A binder for this site on a DUF5615 domain-containing protein from Rhizobium rhizogenes faced a mixed surface, where a helix lay beside two strands joined by a short loop. Acidic side chains, which are costly to withdraw from water, surrounded a small nonpolar patch and exposed backbone groups. The problem was to cover the patch while leaving the polar groups with partners. All structures and outcomes here came from computation, and they remain plausible predictions that no experiment has checked.

Target sequence: MKLLVDECLSPQLAQRARDAGFGESSHVTWMNKAGWKDWELKGFILEGDWTFVTINSVDFRGPRSNPGSSGEYAGVDLHAGLICFNAPDGIRRDAQLEMLDAAIQIIEEHGGEIINMLIEVTLEDDGIEAQIFSLPPQELD

Starting nanobody sequence: QVQLVETGGGLVQPGGSLRLSCTASGFNFDIWNMTWYRQAPGKQRELVAVIRARSRSANYTDSVRGRFTISRDNTKNMVYLQMNSLKPEDTAVYYCNVGGLDSWGQGTQVTVSS

Predicted complex (target, then binder):
Amino acid sequence: MKLLVDECLSPQLAQRARDAGFGESSHVTWMNKAGWKDWELKGFILEGDWTFVTINSVDFRGPRSNPGSSGEYAGVDLHAGLICFNAPDGIRRDAQLEMLDAAIQIIEEHGGEIINMLIEVTLEDDGIEAQIFSLPPQELD
Amino acid sequence: QVQLVETGGGLVQPGGSLRLSCTASGFNFDIWNMTWYRQAPGKQRELVAVIRARSRSANYTDSVRGRFTISRDNTKNMVYLQMNSLKPEDTAVYYCNVGGLDSWGQGTQVTVSS
Repeated sequence: MKLLVDECLSPQLAQRARDAGFGESSHVTWMNKAGWKDWELKGFILEGDWTFVTINSVDFRGPRSNPGSSGEYAGVDLHAGLICFNAPDGIRRDAQLEMLDAAIQIIEEHGGEIINMLIEVTLEDDGIEAQIFSLPPQELD
Repeated sequence: QVQLVETGGGLVQPGGSLRLSCTASGFNFDIWNMTWYRQAPGKQRELVAVIRARSRSANYTDSVRGRFTISRDNTKNMVYLQMNSLKPEDTAVYYCNVGGLDSWGQGTQVTVSS
């Protein structure tokens, strides 16, 4: 598994992921993809089997109230997983690292595999909550 | 791996009190919001209370507000639920949980019966 960290998140998240055992993890700016449109970046993400890490992203994750109901992953049959942070604008690097550590905790508890899954990591006030969902969402009933 | 151990349940009369404890390990307790859930026989698990990681602010489901108090001790990796003015409808297995993760202990039985 290798994590690709979105442009708006600290590159130190990529290093933290490498230190945690995801040795091929990277950052969008390190891959020379800064400023790419979402559909271009999606193509790169899927072709390379990247687990993508983003924040507050309606364009990738869909609406926070109904994750995966829309956005770039809604129509994707096979992907290596999406990690979406939910936090107030301008969160500091230390909070981003704590949220990444929480996502890694979920990956490990899920058996180290998040194929076709969405991890939602939420900074609620000053503490973390997290959940994992199917992406695209599976039909209920 | 996340481990959660609930204790302090028992049989109590209506109007009585109990104090539940949860010992947590296998994760960084200090950064996670912690919750108590309960599940009565034949019903879905329902939220009871949440306590924030650092501010210690708490939220409660309406049916327990004013009667239950959630607290935490980050130095001991423990969460507590003080339950006062207990009612028969509070009868359930009580579980603590870390931030909504799908990792559960065995829970502790609370039975409120005259």

Residues are numbered sequentially along each chain, not by an antibody scheme. Each mutant was compared with the parent sequence, meaning the best design up to that point.

## Mutant 1: W32F, R54Y and G99Y

Replacing three binder residues, through W32F in CDR1, R54Y in CDR2 and G99Y in CDR3, was predicted to impair binding severely. In the parent, W32 lay against target A102, I128, E129 and A130, bridging helix and strand. R54 formed a salt bridge with target E98 and contacted D126, while G99 made a backbone hydrogen bond with target A130. The mutant could not be placed reliably, and no single replacement could be blamed.

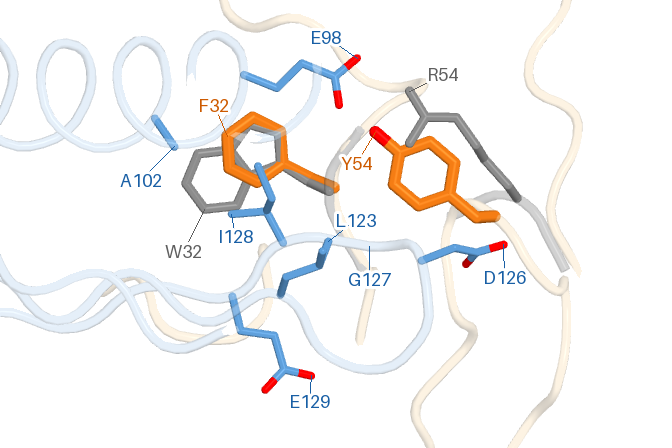
R54Y and W32F are overlaid on the parent's pose near target E98, A102, D126 and I128, with old side chains gray, new ones orange and target residues blue. In every panel, a dashed line is a polar contact in that particular model; some don't hold up in repeat predictions, and the text doesn't count them.

## Mutant 2: W32Q

With W32Q alone, predicted binding was much weaker, and the model settled on no dependable complex. Glutamine is polar and flexible, and probably could not replace the broad indole surface resting on target A102, I128 and A130.

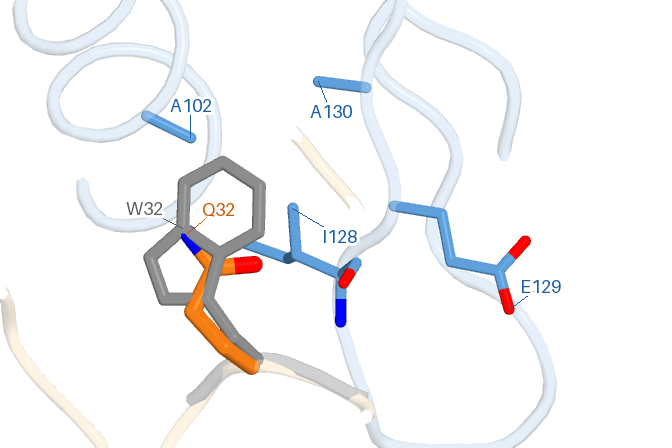
W32Q is overlaid on the parent's pose beside target A102, I128, E129 and A130.

## Mutant 3: W32Y

The W32Y mutant was predicted to bind far worse. Tyrosine kept an aromatic ring at the nonpolar patch, yet its placement was uncertain. This suggested that the size and shape of tryptophan's fused rings mattered beyond aromatic character.

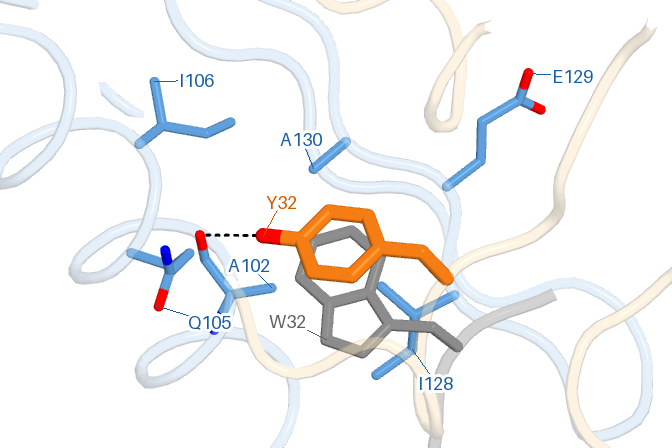
W32Y is shown with target A102, Q105, I106 and I128 to A130.

## Mutant 4: G100K

G100K, in CDR3, was predicted to improve binding. Glycine had only grazed target A130 and Q131, whereas lysine lay along target E129 and formed a salt bridge with it. The likely benefit was a complementary charge at a position that had contributed little. This mutant became the parent sequence.

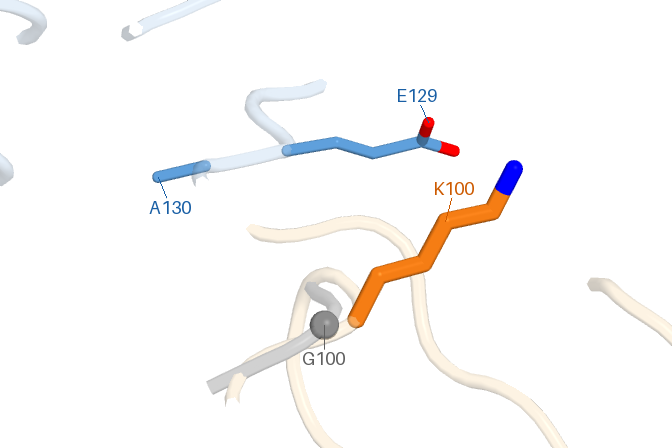
G100K is shown beside target E129 and A130.

## Mutant 5: N33G, R54G and S55K

Predicted binding became far weaker with N33G in CDR1 plus R54G and S55K in CDR2. Binder N33 had hydrogen-bonded to the side chain of target E129 and the backbones of E124 and I128. R54 had paired with target E98, and S55 had hydrogen-bonded to target D126. The glycines removed two polar side chains and lysine displaced a small hydroxyl donor, so several losses may have combined to leave the binding mode unresolved.

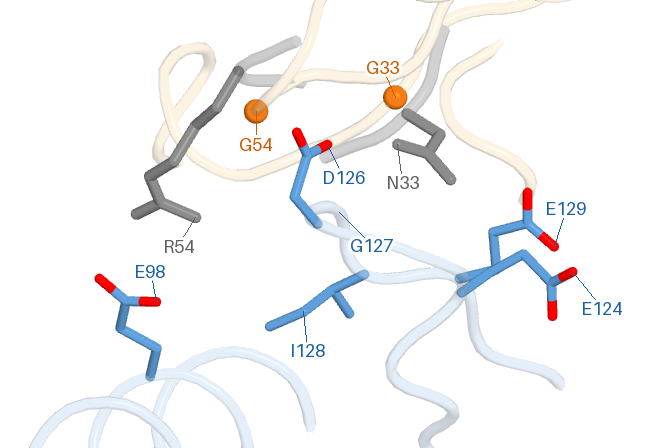
N33G and R54G are overlaid on the parent's pose near target E98, E124, D126 and E129.

## Mutant 6: R54K

The conservative replacement R54K gave a mutant predicted to bind better. Like arginine, lysine formed a salt bridge with target E98, rested against D126 and hydrogen-bonded to that aspartate through its backbone. Nearby, binder R52 gained close contact with target D125. The slimmer lysine may have let CDR2 settle more comfortably, although the nearly identical contacts offered little explanation. K54 joined K100 in the parent sequence.

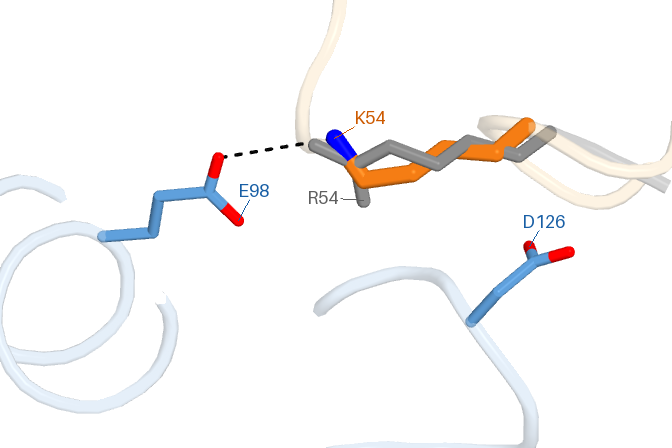
R54K is shown with target E98 and D126.

## Mutant 7: G26N, R52Y and G99H

Together, G26N in CDR1, R52Y in CDR2 and G99H in CDR3 were predicted to impair binding greatly. The binder's G26 and G99 had made backbone hydrogen bonds to target Q105 and A130, respectively, and R52 had formed a salt bridge with target D125. No trustworthy arrangement emerged. New side chains could have disturbed either backbone contact, and tyrosine removed a charge, but these effects could not be separated.

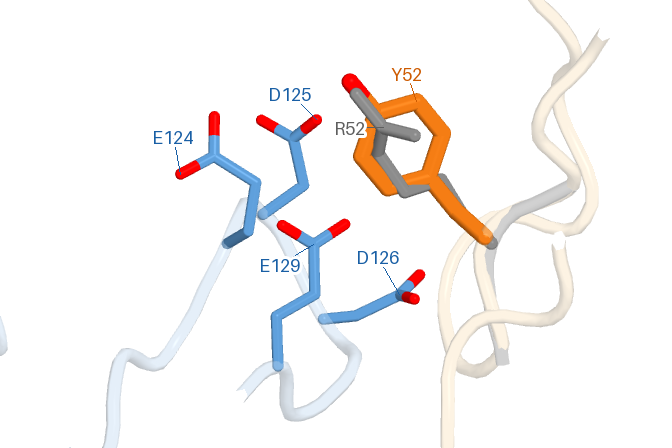
R52Y is overlaid on the parent's pose near target E124, D125, D126 and E129.

## Mutant 8: F27Q

F27Q, in CDR1, made predicted binding much weaker. The phenylalanine had leaned on target Q105 in the helix, and the mutant lacked a well-defined position on the target. Losing that contact alone was a thin explanation for so large an effect, and a change in the shape of CDR1 may have contributed.

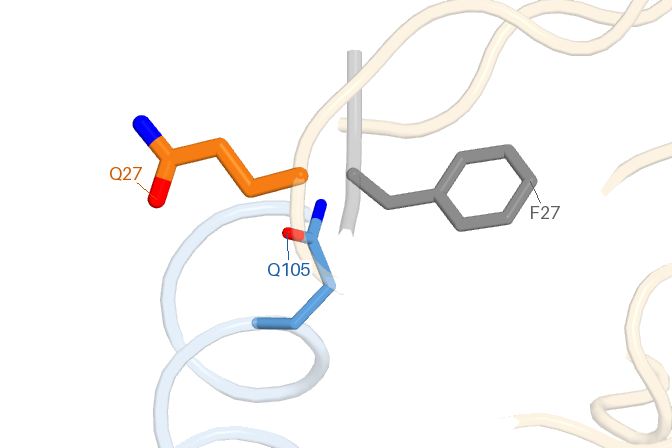
F27Q is overlaid on the parent's pose beside target Q105.

## Mutant 9: G26D, R52K and A53F

The mutant carrying G26D in CDR1 with R52K and A53F in CDR2 was predicted to bind much worse. Binder D26 lost the backbone bond to target Q105 and just brushed E109, a like charge. K52 kept the salt bridge with target D125 but not the close packing. F53 met target G127, while the backbones of binder positions 53 and 54 both lost their hydrogen bonds to target D126. A loosened hold on that aspartate was a plausible cause, though no replacement was tested separately.

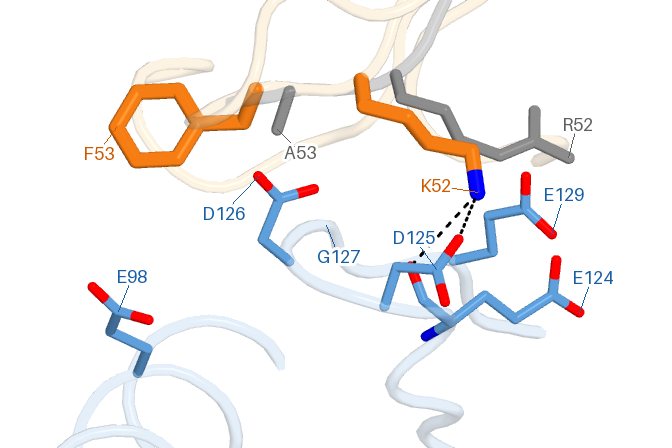
R52K and A53F are shown near target E98, E124 to G127 and E129.

## Mutant 10: I31Y

I31Y, in CDR1, was predicted to impair binding sharply. Isoleucine had fitted against target E98 and I128 while its backbone hydrogen-bonded to that of I128. With tyrosine the complex was poorly defined, perhaps because the long, rigid side chain did not suit this space between helix and strand.

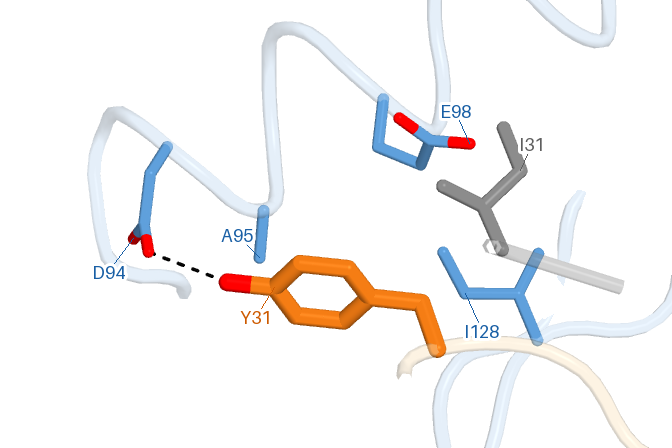
I31Y is shown with target D94, A95, E98 and I128.

## Mutant 11: G26R, R52K and K54W

Predicted binding was weaker with G26R in CDR1 and R52K and K54W in CDR2. Binder R26 gave up the backbone bond to target Q105, although binder N28 gained one. K52 retained the salt bridge with target D125. W54 spread over target E98, L123, D126 and G127 and bonded to the backbone of D126, but could not form the salt bridge with E98. Binder A53 also lost its bond to target D126. The added surface, including new helix contacts from binder F27 and I31, apparently did not repay the polar losses.

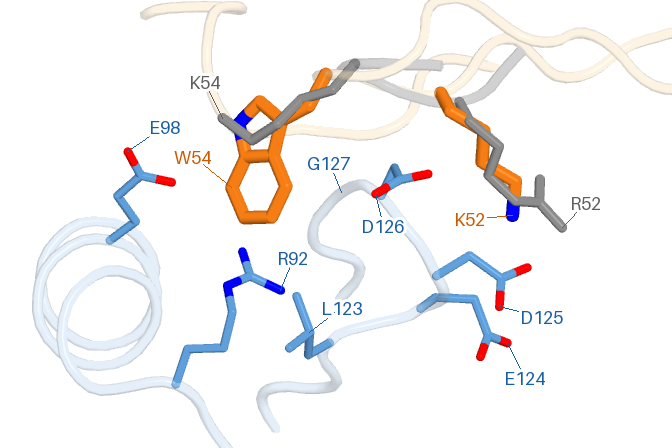
K54W and R52K are shown near target R92, E98 and L123 to G127.

## Mutant 12: I31K

The I31K mutant was predicted to bind far worse. The new lysine kept the backbone bond with target I128 and formed a salt bridge with E98, but no longer nestled against I128. Meanwhile, binder K54 lost its own bridge to target E98, and A53 its bond to target D126. The two lysines seemed to compete for one carboxylate, so nonpolar contact was sacrificed without a net gain in ion pairs.

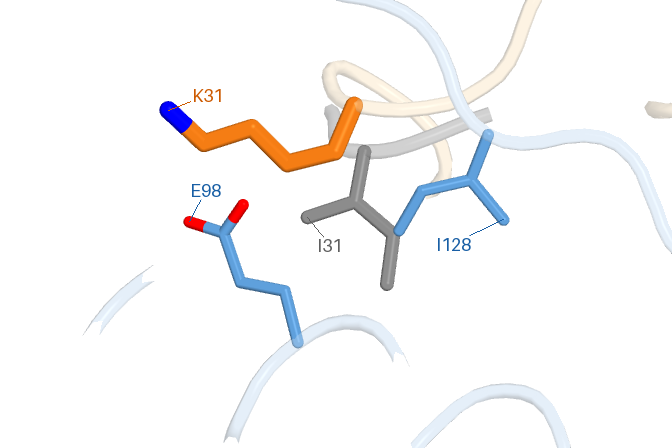
I31K is shown beside target E98 and I128.

## Mutant 13: G99L

G99L, in CDR3, left predicted binding much weaker and the docking uncertain. Glycine had paired its backbone with that of target A130. Leucine may have crowded this close approach or disfavored a backbone conformation available to glycine.

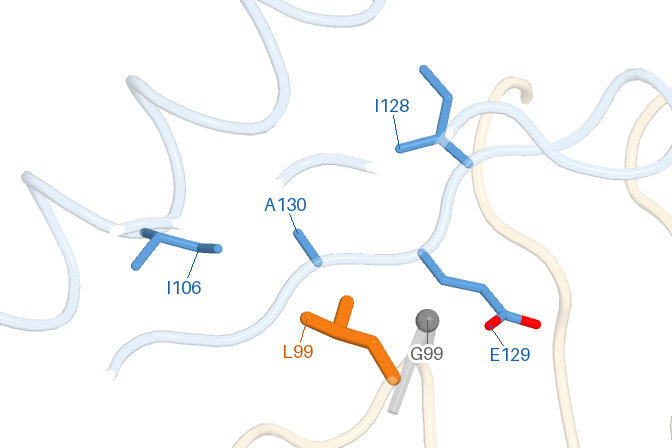
G99L is shown with target I106, I128, E129 and A130.

## Mutant 14: A53F, S55D and G99A

A53F and S55D in CDR2, combined with G99A in CDR3, were predicted to impair binding heavily. Binder A53 and S55 had both hydrogen-bonded to target D126, and G99 to target A130. The model found no convincing fit. Repulsion between binder D55 and the acidic target loop was plausible, as was crowding at the other positions, so the effect of a lone methyl group at position 99 remained unknown.

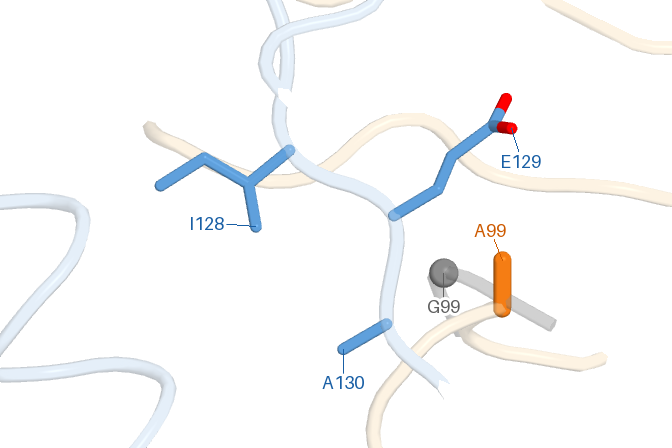
G99A is overlaid on the parent's pose beside target I128, E129 and A130.

## Mutant 15: W32S

With W32S in CDR1, the nanobody was predicted to bind far worse and had no stable placement. Serine would have left most of the patch around target A102, I128 and A130 uncovered, consistent with the other replacements of this tryptophan.

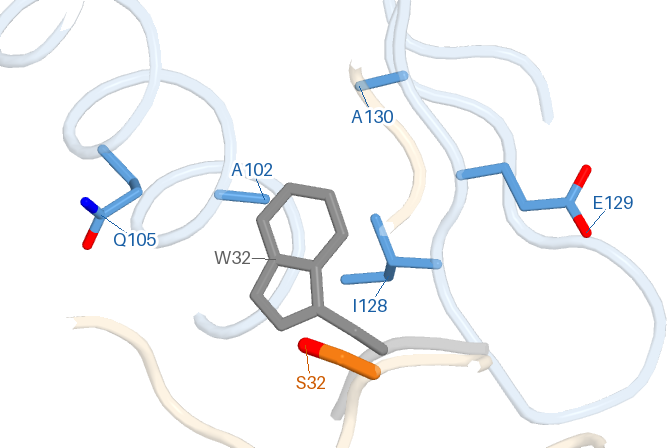
W32S is overlaid on the parent's pose near target A102, Q105 and I128 to A130.

## Mutant 16: F27Q, R52T and D102N

F27Q in CDR1, R52T in CDR2 and D102N in CDR3 together made predicted binding stronger. T52 gave up the salt bridge with target D125 but stayed against it and added a hydrogen bond to D126. Q27 only skimmed target Q105, while binder N28 and W32 gained hydrogen bonds to that glutamine and binder I31 reached target A102. Binder position 102 had no persistent target contact before or after, though losing a negative charge may have helped near an acidic surface.

No replacement could take individual credit. Since F27Q alone had been predicted to impair binding greatly, its effect evidently depended on the accompanying changes. All three were carried forward.

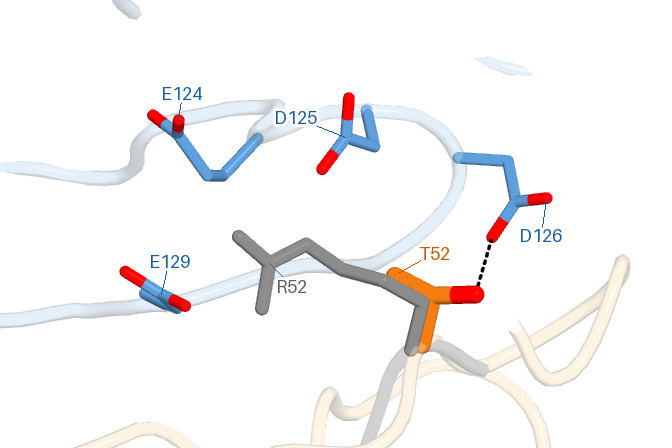
R52T is shown with target E124, D125, D126 and E129.

## What the site favored

Mutant 16 was the best design overall, carrying F27Q, R52T, R54K, G100K and D102N. It was predicted to bind far better than the starting nanobody, with a confidently modelled interface.

Final nanobody sequence: QVQLVETGGGLVQPGGSLRLSCTASGQNFDIWNMTWYRQAPGKQRELVAVITAKSRSANYTDSVRGRFTISRDNTKNMVYLQMNSLKPEDTAVYYCNVGKLNSWGQGTQVTVSS

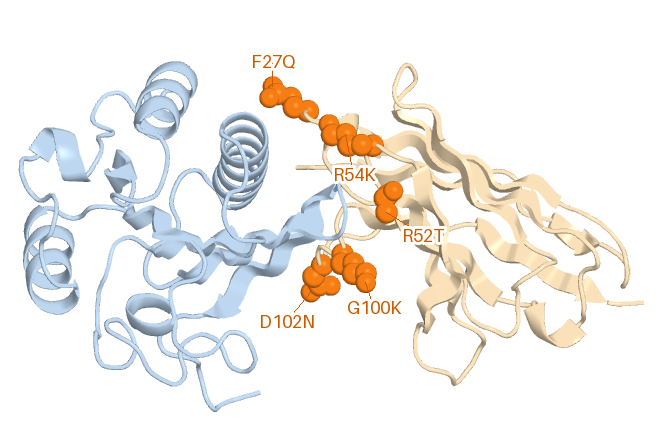
The whole final complex is shown with the target pale blue, the binder pale orange and side chains that differ from the start as orange spheres.

The predictions favored a nonpolar center, with tryptophan at binder position 32 and isoleucine at 31 covering target A102 and I128, and binder L101 against target I106 and A130. Binder I31, N33 and G99 made backbone hydrogen bonds to the target strand, with glycine preferred at 99. Around this center, lysines at binder positions 54 and 100 paired with target E98 and E129. The small CDR2 residues T52, A53 and S55 offered hydrogen bonds to target D126, and binder N28 and W32 engaged target Q105.

The predictions argued against smaller side chains at binder position 32, tyrosine or lysine at 31 and bulk at 99. Less certainly, because they came only in combinations, a large ring at 53 and an acid at 55 were also to be avoided. Positive charge was favored where it met a carboxylate without displacing another partner or giving up nonpolar contact.